# Reading a minibinder interface on a Bacteroidota nucleotidyltransferase domain

The target, a polymerase beta nucleotidyltransferase domain-containing protein from Bacteroidota: MSDKSEYGLLVEDLELIISILEKNDRIKEIVLFGSRAKGNYSDGSDIDLALKGDNLELRDLTNVKIDLDGLLIPNKIDLVIFNRITEKALIEHIQRVGIVLYKRV

The starting binder, 70 residues long: SVDELYRKGRRILEGLNAFKKELYSELEKSEDGKARKIIESAIDALESASRALKRVTRRLKYERERLRRQ

Predicted complex (target, then binder):
Amino acid sequence: MSDKSEYGLLVEDLELIISILEKNDRIKEIVLFGSRAKGNYSDGSDIDLALKGDNLELRDLTNVKIDLDGLLIPNKIDLVIFNRITEKALIEHIQRVGIVLYKRV
Amino acid sequence: SVDELYRKGRRILEGLNAFKKELYSELEKSEDGKARKIIESAIDALESASRALKRVTRRLKYERERLRRQ
Repeated sequence: MSDKSEYGLLVEDLELIISILEKNDRIKEIVLFGSRAKGNYSDGSDIDLALKGDNLELRDLTNVKIDLDGLLIPNKIDLVIFNRITEKALIEHIQRVGIVLYKRV
Repeated sequence: SVDELYRKGRRILEGLNAFKKELYSELEKSEDGKARKIIESAIDALESASRALKRVTRRLKYERERLRRQ
């Protein structure tokens, strides 16, 4: 059995998500945002992740989404590419409350 | 047995993922608006079904683990 992280997700689940995302070497940083980063989530809340990296494109998301769907994690995992966000409020939210889950050295 | 149900749940999820991959591949090739809408709707339905099955399969995983500790 895995213990829950402080974001309401099993540590095992977070590790699996990160291991899949890090396979794409263009992904340099994974940032948790949304309700789980703010601390006002429920068990069913989405897992909102912003990806930072070199020349990330929407096709990078398609490949990792398919791999993430192979995980036994029932929550919806929402991915956005940080540098492609045009909504100022979303950018400010991520910068203010975002939690870095992974940063490639 | 719980183990058999867990394993079957995992196999069904693998099949849903494989079908979703086929649907994404077909969506990339399609230029027809009606066909694209049908494929997109199928992907949405599979994602919803997959999440529900993951919930059940995860419960079976934990019960399987509990029984194995006995």

The site spans a helical stretch of the target from R59 to G70, the loop from L71 to K76, and nearby E12 and D13. The binder's first helix meets target I66, D69 and L72, while its second lies along target L72 and P74 and reaches both E12 and D13.

Every structure and outcome here is predicted, and none rests on a binding measurement. Each mutant is compared with the parent sequence, the best design so far.

## 1. L13→I + R51→M

Binder L13, in the first helix, grazes target L72, and binder R51, in the second, rests against target P74 and K76. The modelled interaction gets weaker. Isoleucine still only grazes, methionine trades target K76 for N75, and binder K54 swaps its backbone hydrogen bonds for a salt bridge. Either substitution could be responsible.

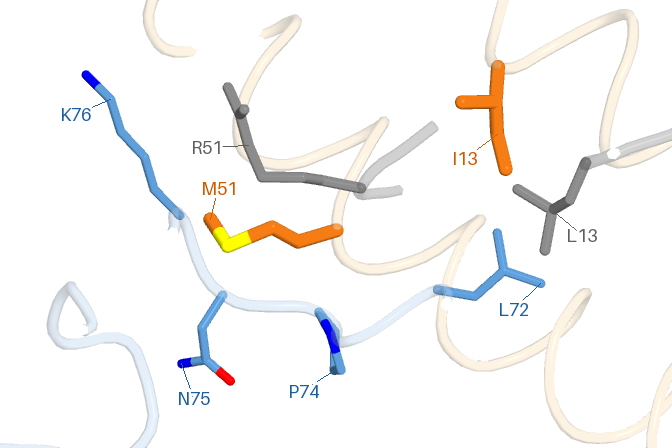
L13→I + R51→M by target L72, P74, N75 and K76, with old side chains gray, new ones orange and target residues blue. In every panel, a dashed line is a polar contact in that particular model; some don't hold up in repeat predictions, and the text doesn't count them.

## 2. N17→D + K54→L

Binder N17 brushes target D69 and G70. Binder K54 hydrogen-bonds to the backbone of target D69 and L71 and lies against L72 and P74. This mutant is far less likely to bind, by the model, which cannot place it reliably. Leucine's side chain cannot donate hydrogen bonds, and aspartate may repel target D69, but the effects are inseparable.

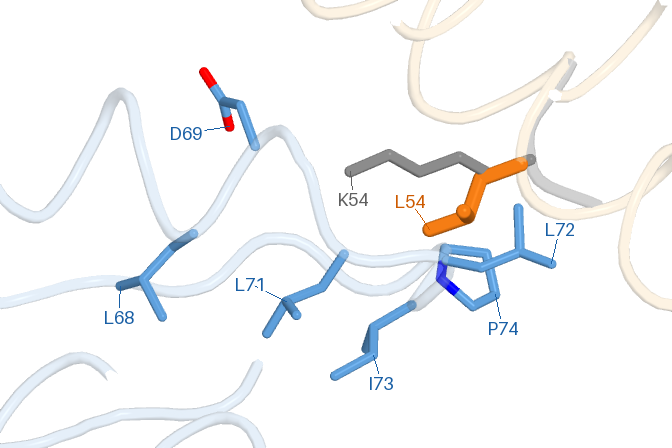
K54→L, overlaid on the parent's pose, near target D69, L71, L72 and P74.

## 3. N17→L + K21→F

Binder N17 again changes, along with K21, which leans on target I66 a turn further along. Predicted binding is much weaker, and no trustworthy arrangement emerges. Greasy side chains may suit this partly acidic surface poorly, though neither is tested alone.

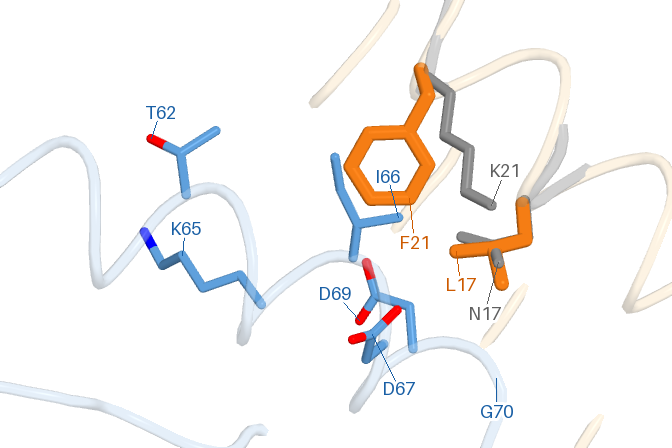
N17→L + K21→F, overlaid on the parent's pose, near target I66, D69 and G70.

## 4. L13→F

Binder L13 has only a glancing contact with target L72. Phenylalanine is predicted to destabilize the complex severely, leaving the binder's position uncertain. The rigid ring may be too bulky here, although there are no dependable contacts to confirm that.

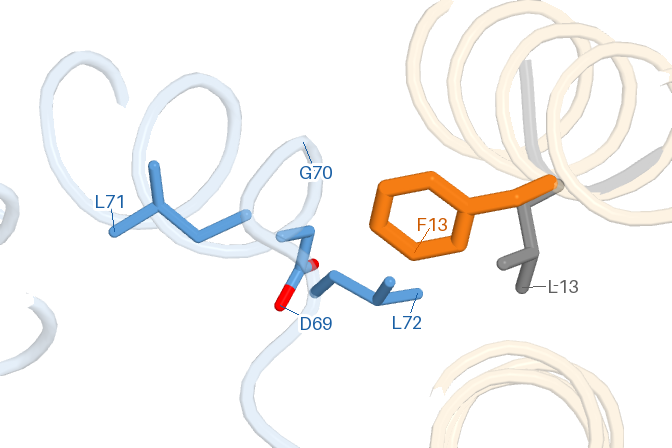
L13→F, overlaid on the parent's pose, beside target G70 and L72.

## 5. K20→Q

Binder K20 forms a salt bridge from the first helix to target D69. With glutamine, predicted binding is weaker. The neutral side chain finds no lasting partner, and binder K54 loses its backbone hydrogen bonds too. The charge pair probably helps hold the neighbouring contacts in register.

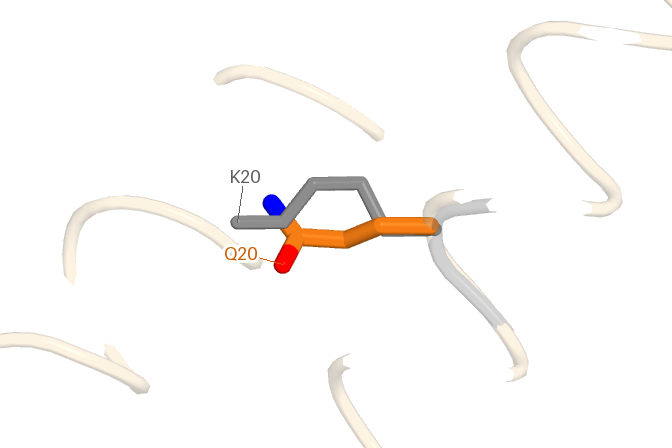
K20→Q, with the old binder overlaid on the new pose and no target residue close enough to draw.

## 6. R10→M

Binder R10, early in the first helix, lies against target L72. The modelled interaction gets stronger, and M10 enters the parent sequence. Methionine keeps that contact, while further along, binder Y24 meets target T62 and binder E28 pairs with target R59. An uncharged, flexible chain is plausibly a better neighbour for leucine.

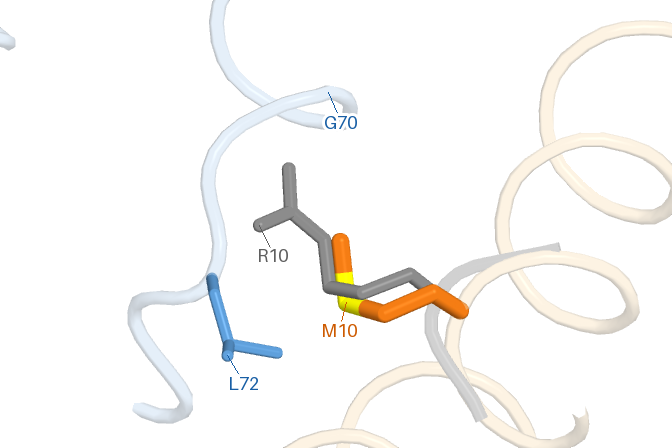
R10→M beside target G70 and L72.

## 7. R55→M + R58→I

Both binder arginines touch target P74 from the second helix. R58 also contacts target L72, hydrogen-bonds to its backbone and forms a salt bridge with target D13. The pair is predicted to diminish binding sharply. Both replacements keep their nonpolar contacts, but isoleucine makes neither polar bond. That loss is a likely cause, though M55 may contribute.

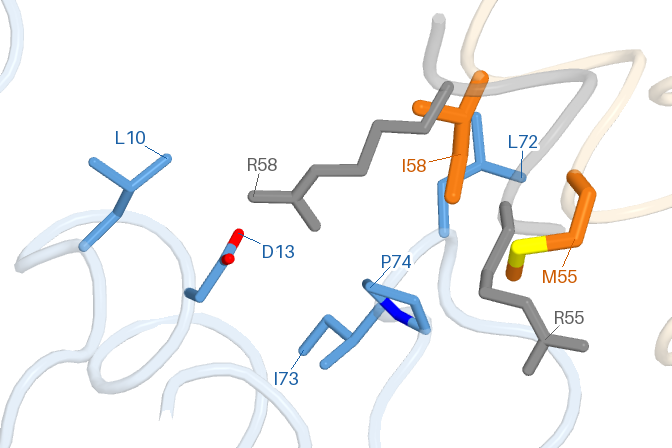
R55→M + R58→I near target D13, L72 and P74.

## 8. E28→D + R58→S

Binder E28 and R58 form salt bridges at opposite ends of the site, with target R59 and D13 respectively. By the model, this mutant is much less likely to bind. Aspartate holds no stable contact, and serine scarcely reaches target L72. Both seem too short, but their shares of the loss are unknown.

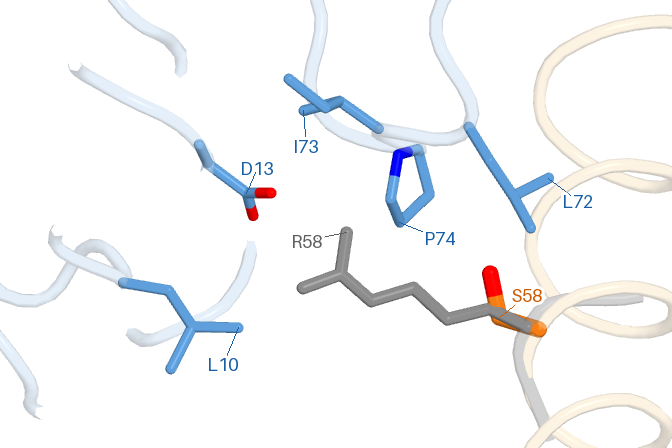
R58→S near target D13, L72 and P74.

## 9. E47→R

Binder E47, in the second helix, pairs with target K65 but also sits near the like charge of target D69. Reversing its charge is predicted to stabilize the complex, so R47 joins M10 in the parent sequence. Arginine lies along target K65 and forms a salt bridge with D69. Turning repulsion into attraction probably explains the gain, which comes even as binder E28 loses its salt bridge.

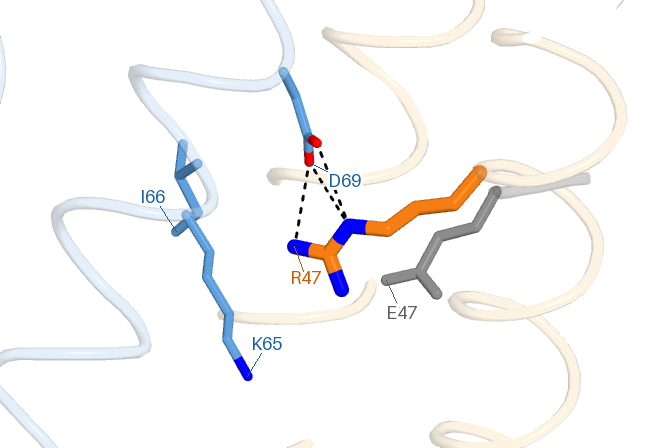
E47→R beside target K65, I66 and D69.

## 10. K54→R

Binder K54 donates hydrogen bonds to the backbone of target D69 and L71. Although arginine preserves the charge, predicted binding is far weaker. It bonds to the backbone of target D69 and I73 and adds a salt bridge with D69, but gives up L71 and P74. Lysine's compact tip apparently fits this turn of backbone better than a broad guanidinium group.

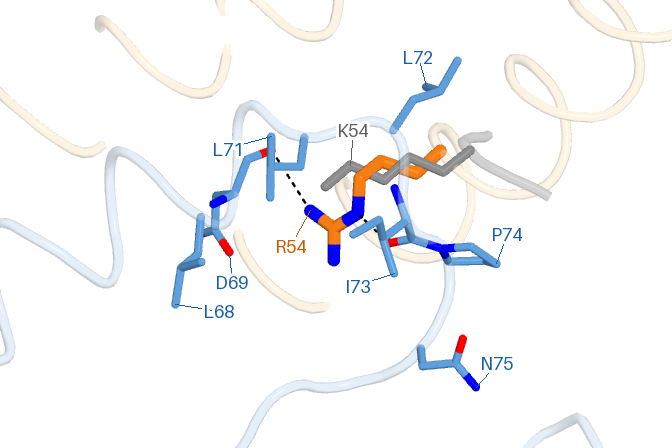
K54→R among target D69, L71, L72, I73 and P74.

## 11. T57→Y

Binder T57 sits against target L72 from the second helix. The modelled interaction gets much weaker. Despite its size, tyrosine makes only marginal contact with that leucine, suggesting that the ring cannot settle where threonine fits.

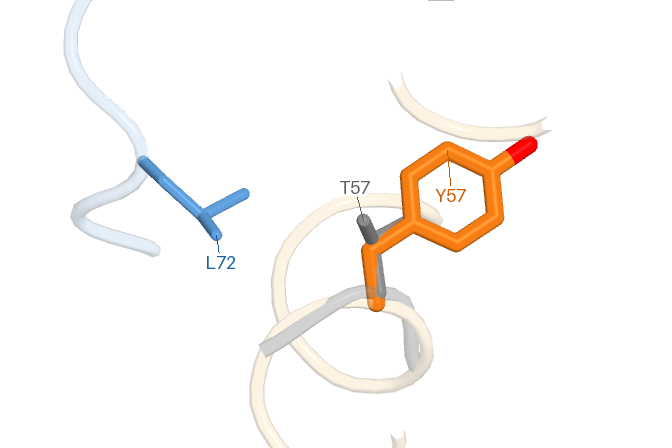
T57→Y beside target L72.

## 12. K21→R

Binder K21 rests on target I66. Predicted binding is essentially unchanged, and the parent sequence keeps lysine. Arginine makes the same contact, presumably because both residues offer isoleucine a similar hydrocarbon stem.

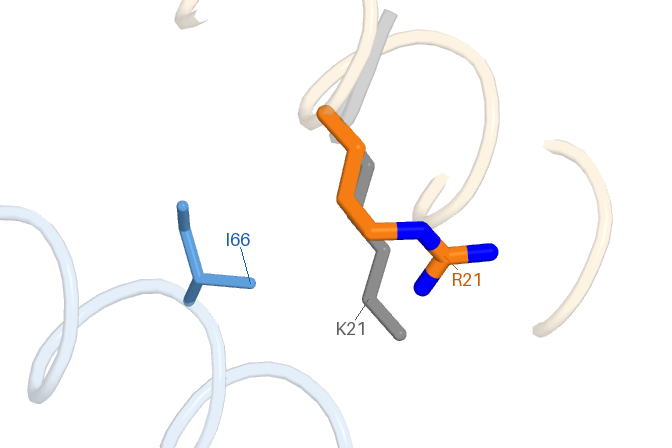
K21→R beside target I66.

## 13. R47→K

Binder R47 lies along target K65 and pairs with D69. Lysine is predicted to diminish binding. It keeps no consistent hold on the target, and binder Y24 slips off target T62 and I66. Positive charge alone is evidently insufficient, and arginine's reach or flat end may matter.

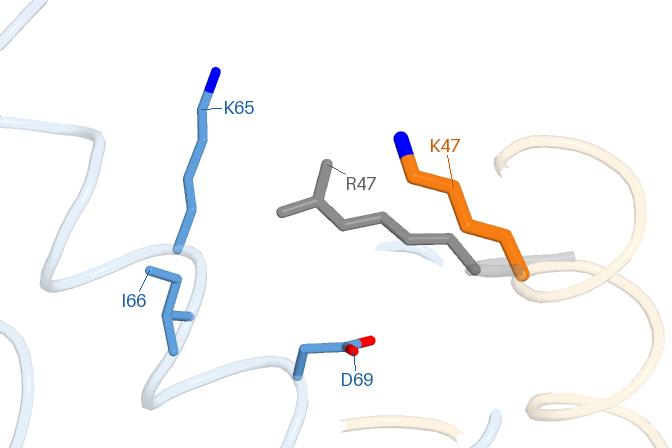
R47→K near target K65, I66 and D69.

## 14. R58→N

Binder R58 connects target D13 with the loop at L72 and P74. Asparagine is predicted to destabilize the complex greatly. It preserves the contact and backbone hydrogen bond with target L72, yet loses D13 and P74. This single substitution suggests that length and charge both count here, consistent with the isoleucine and serine mutants.

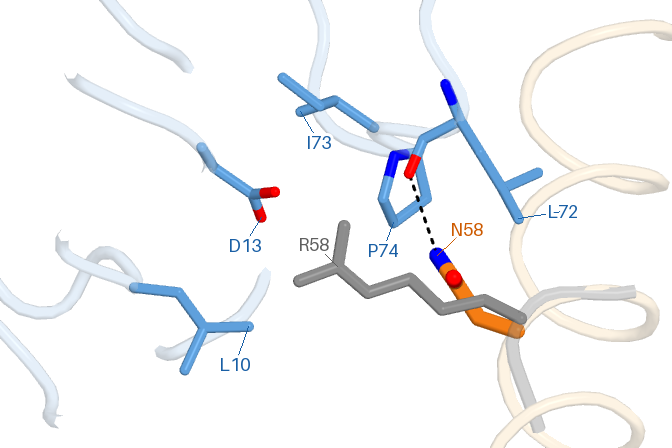
R58→N near target D13, L72 and P74.

## 15. L13→K

Binder L13 sits at the fringe of target L72. The lysine mutant is less likely to bind, by the model. It nevertheless contacts that leucine more fully and hydrogen-bonds to the backbone of target G70, while binder R47 leaves target K65. These contacts do not readily explain the decline.

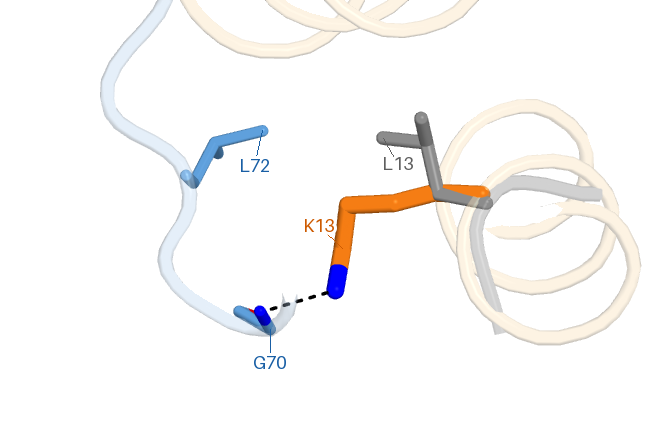
L13→K beside target G70 and L72.

## 16. R51→K

Binder R51 stretches across target P74 and K76. With lysine, the modelled interaction gets weaker. The shorter chain retains only P74, while binder R58 loses that proline and binder R47 loses target K65. Arginine may steady the helix by spanning more of the loop.

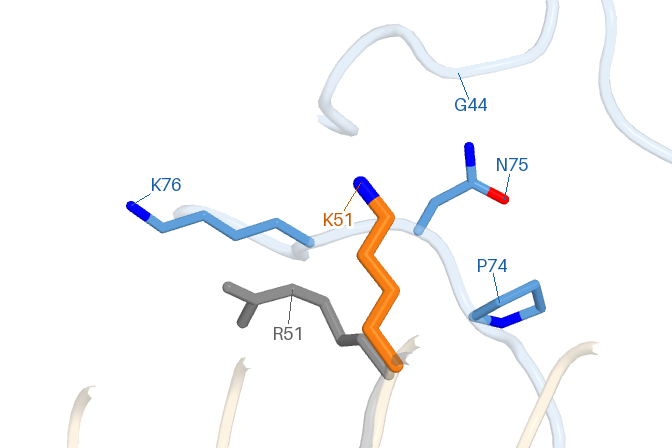
R51→K near target P74, N75 and K76.

## 17. R51→F

Binder R51, lying over target P74 and K76, now becomes aromatic. Predicted binding is weaker. Phenylalanine touches target N75 and K76 but misses P74, and binder R47 again leaves target K65. Like methionine and lysine, it fails to cover P74 and K76 together, which may be what matters.

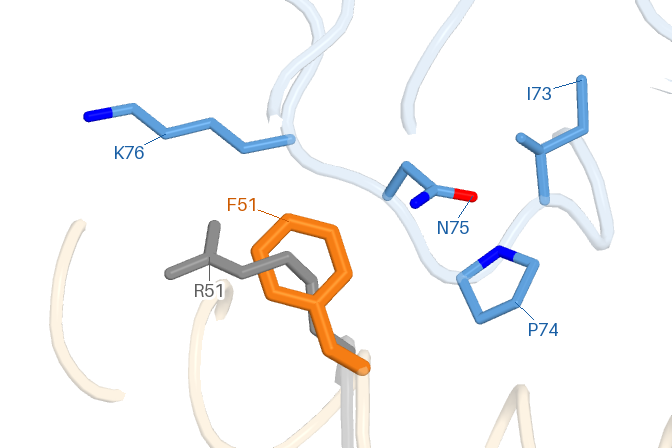
R51→F near target P74, N75 and K76.

## 18. N17→R + R47→Y

In the current parent sequence, binder N17 rests against target D69, and binder R47 contacts target K65 and pairs with D69. Together the substitutions are predicted to boost binding greatly, and both are kept.

Arginine at 17 hydrogen-bonds to the backbone of target I66 and covers D69 and G70, while tyrosine lies across target K65 and D69. Binder K54 gains a salt bridge with target D69, and binder E28 regains target R59. The ring may supply a broad contact surface while positive charge reaches D69 from elsewhere, but neither substitution can be credited alone.

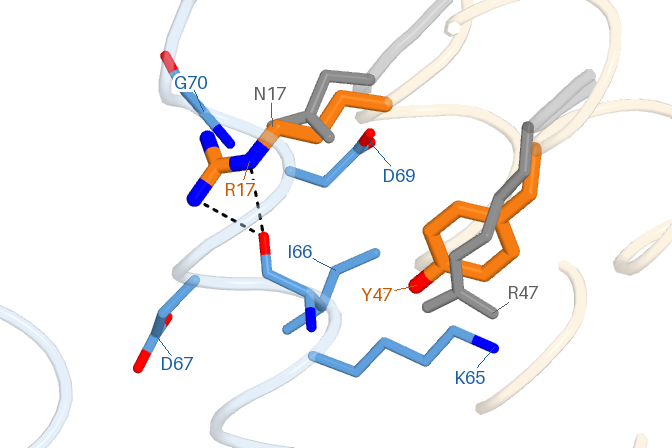
N17→R + R47→Y among target K65, I66, D69 and G70.

## What the predictions favor

The best design overall carries R10→M + N17→R + R47→Y, with tyrosine standing where the starting binder has glutamate. Its interface is confidently modelled, and its predicted binding is far stronger than at the start.

Its sequence: SVDELYRKGMRILEGLRAFKKELYSELEKSEDGKARKIIESAIDALYSASRALKRVTRRLKYERERLRRQ

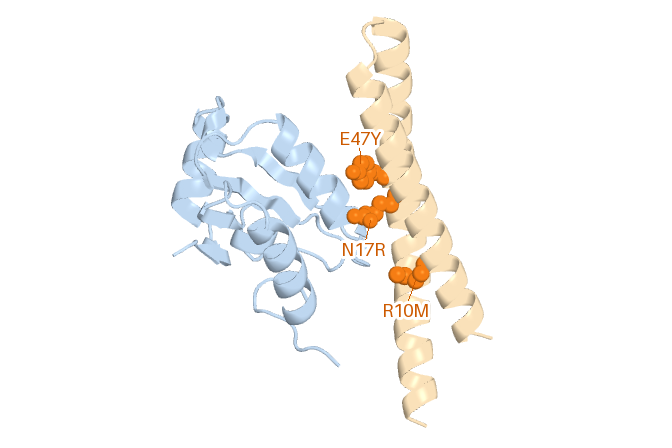
The final complex, with the target pale blue, the binder pale orange and side chains that differ from the start as orange spheres.

Along the target loop, the predictions favor binder K54 for bonding to the backbone of target D69 and L71, binder R58 for reaching target D13, and binder R51 for spanning target P74 and K76. Around target L72, they prefer binder M10, L13 and the small T57.

Along the target helix, they favor surrounding D69 with binder K20 and the combination of R17 and Y47. Binder position 21 accepts lysine or arginine against target I66. Binder Y24 and E28 extend the interface to target T62 and R59, though their individual worth is untested.

The predictions argue against aromatic rings at binder positions 13, 51 and 57, short side chains at 58, and acidic ones facing target D69. They also discourage treating lysine and arginine as interchangeable: at binder positions 47, 51 and 54, shape appears to matter even when charge is preserved.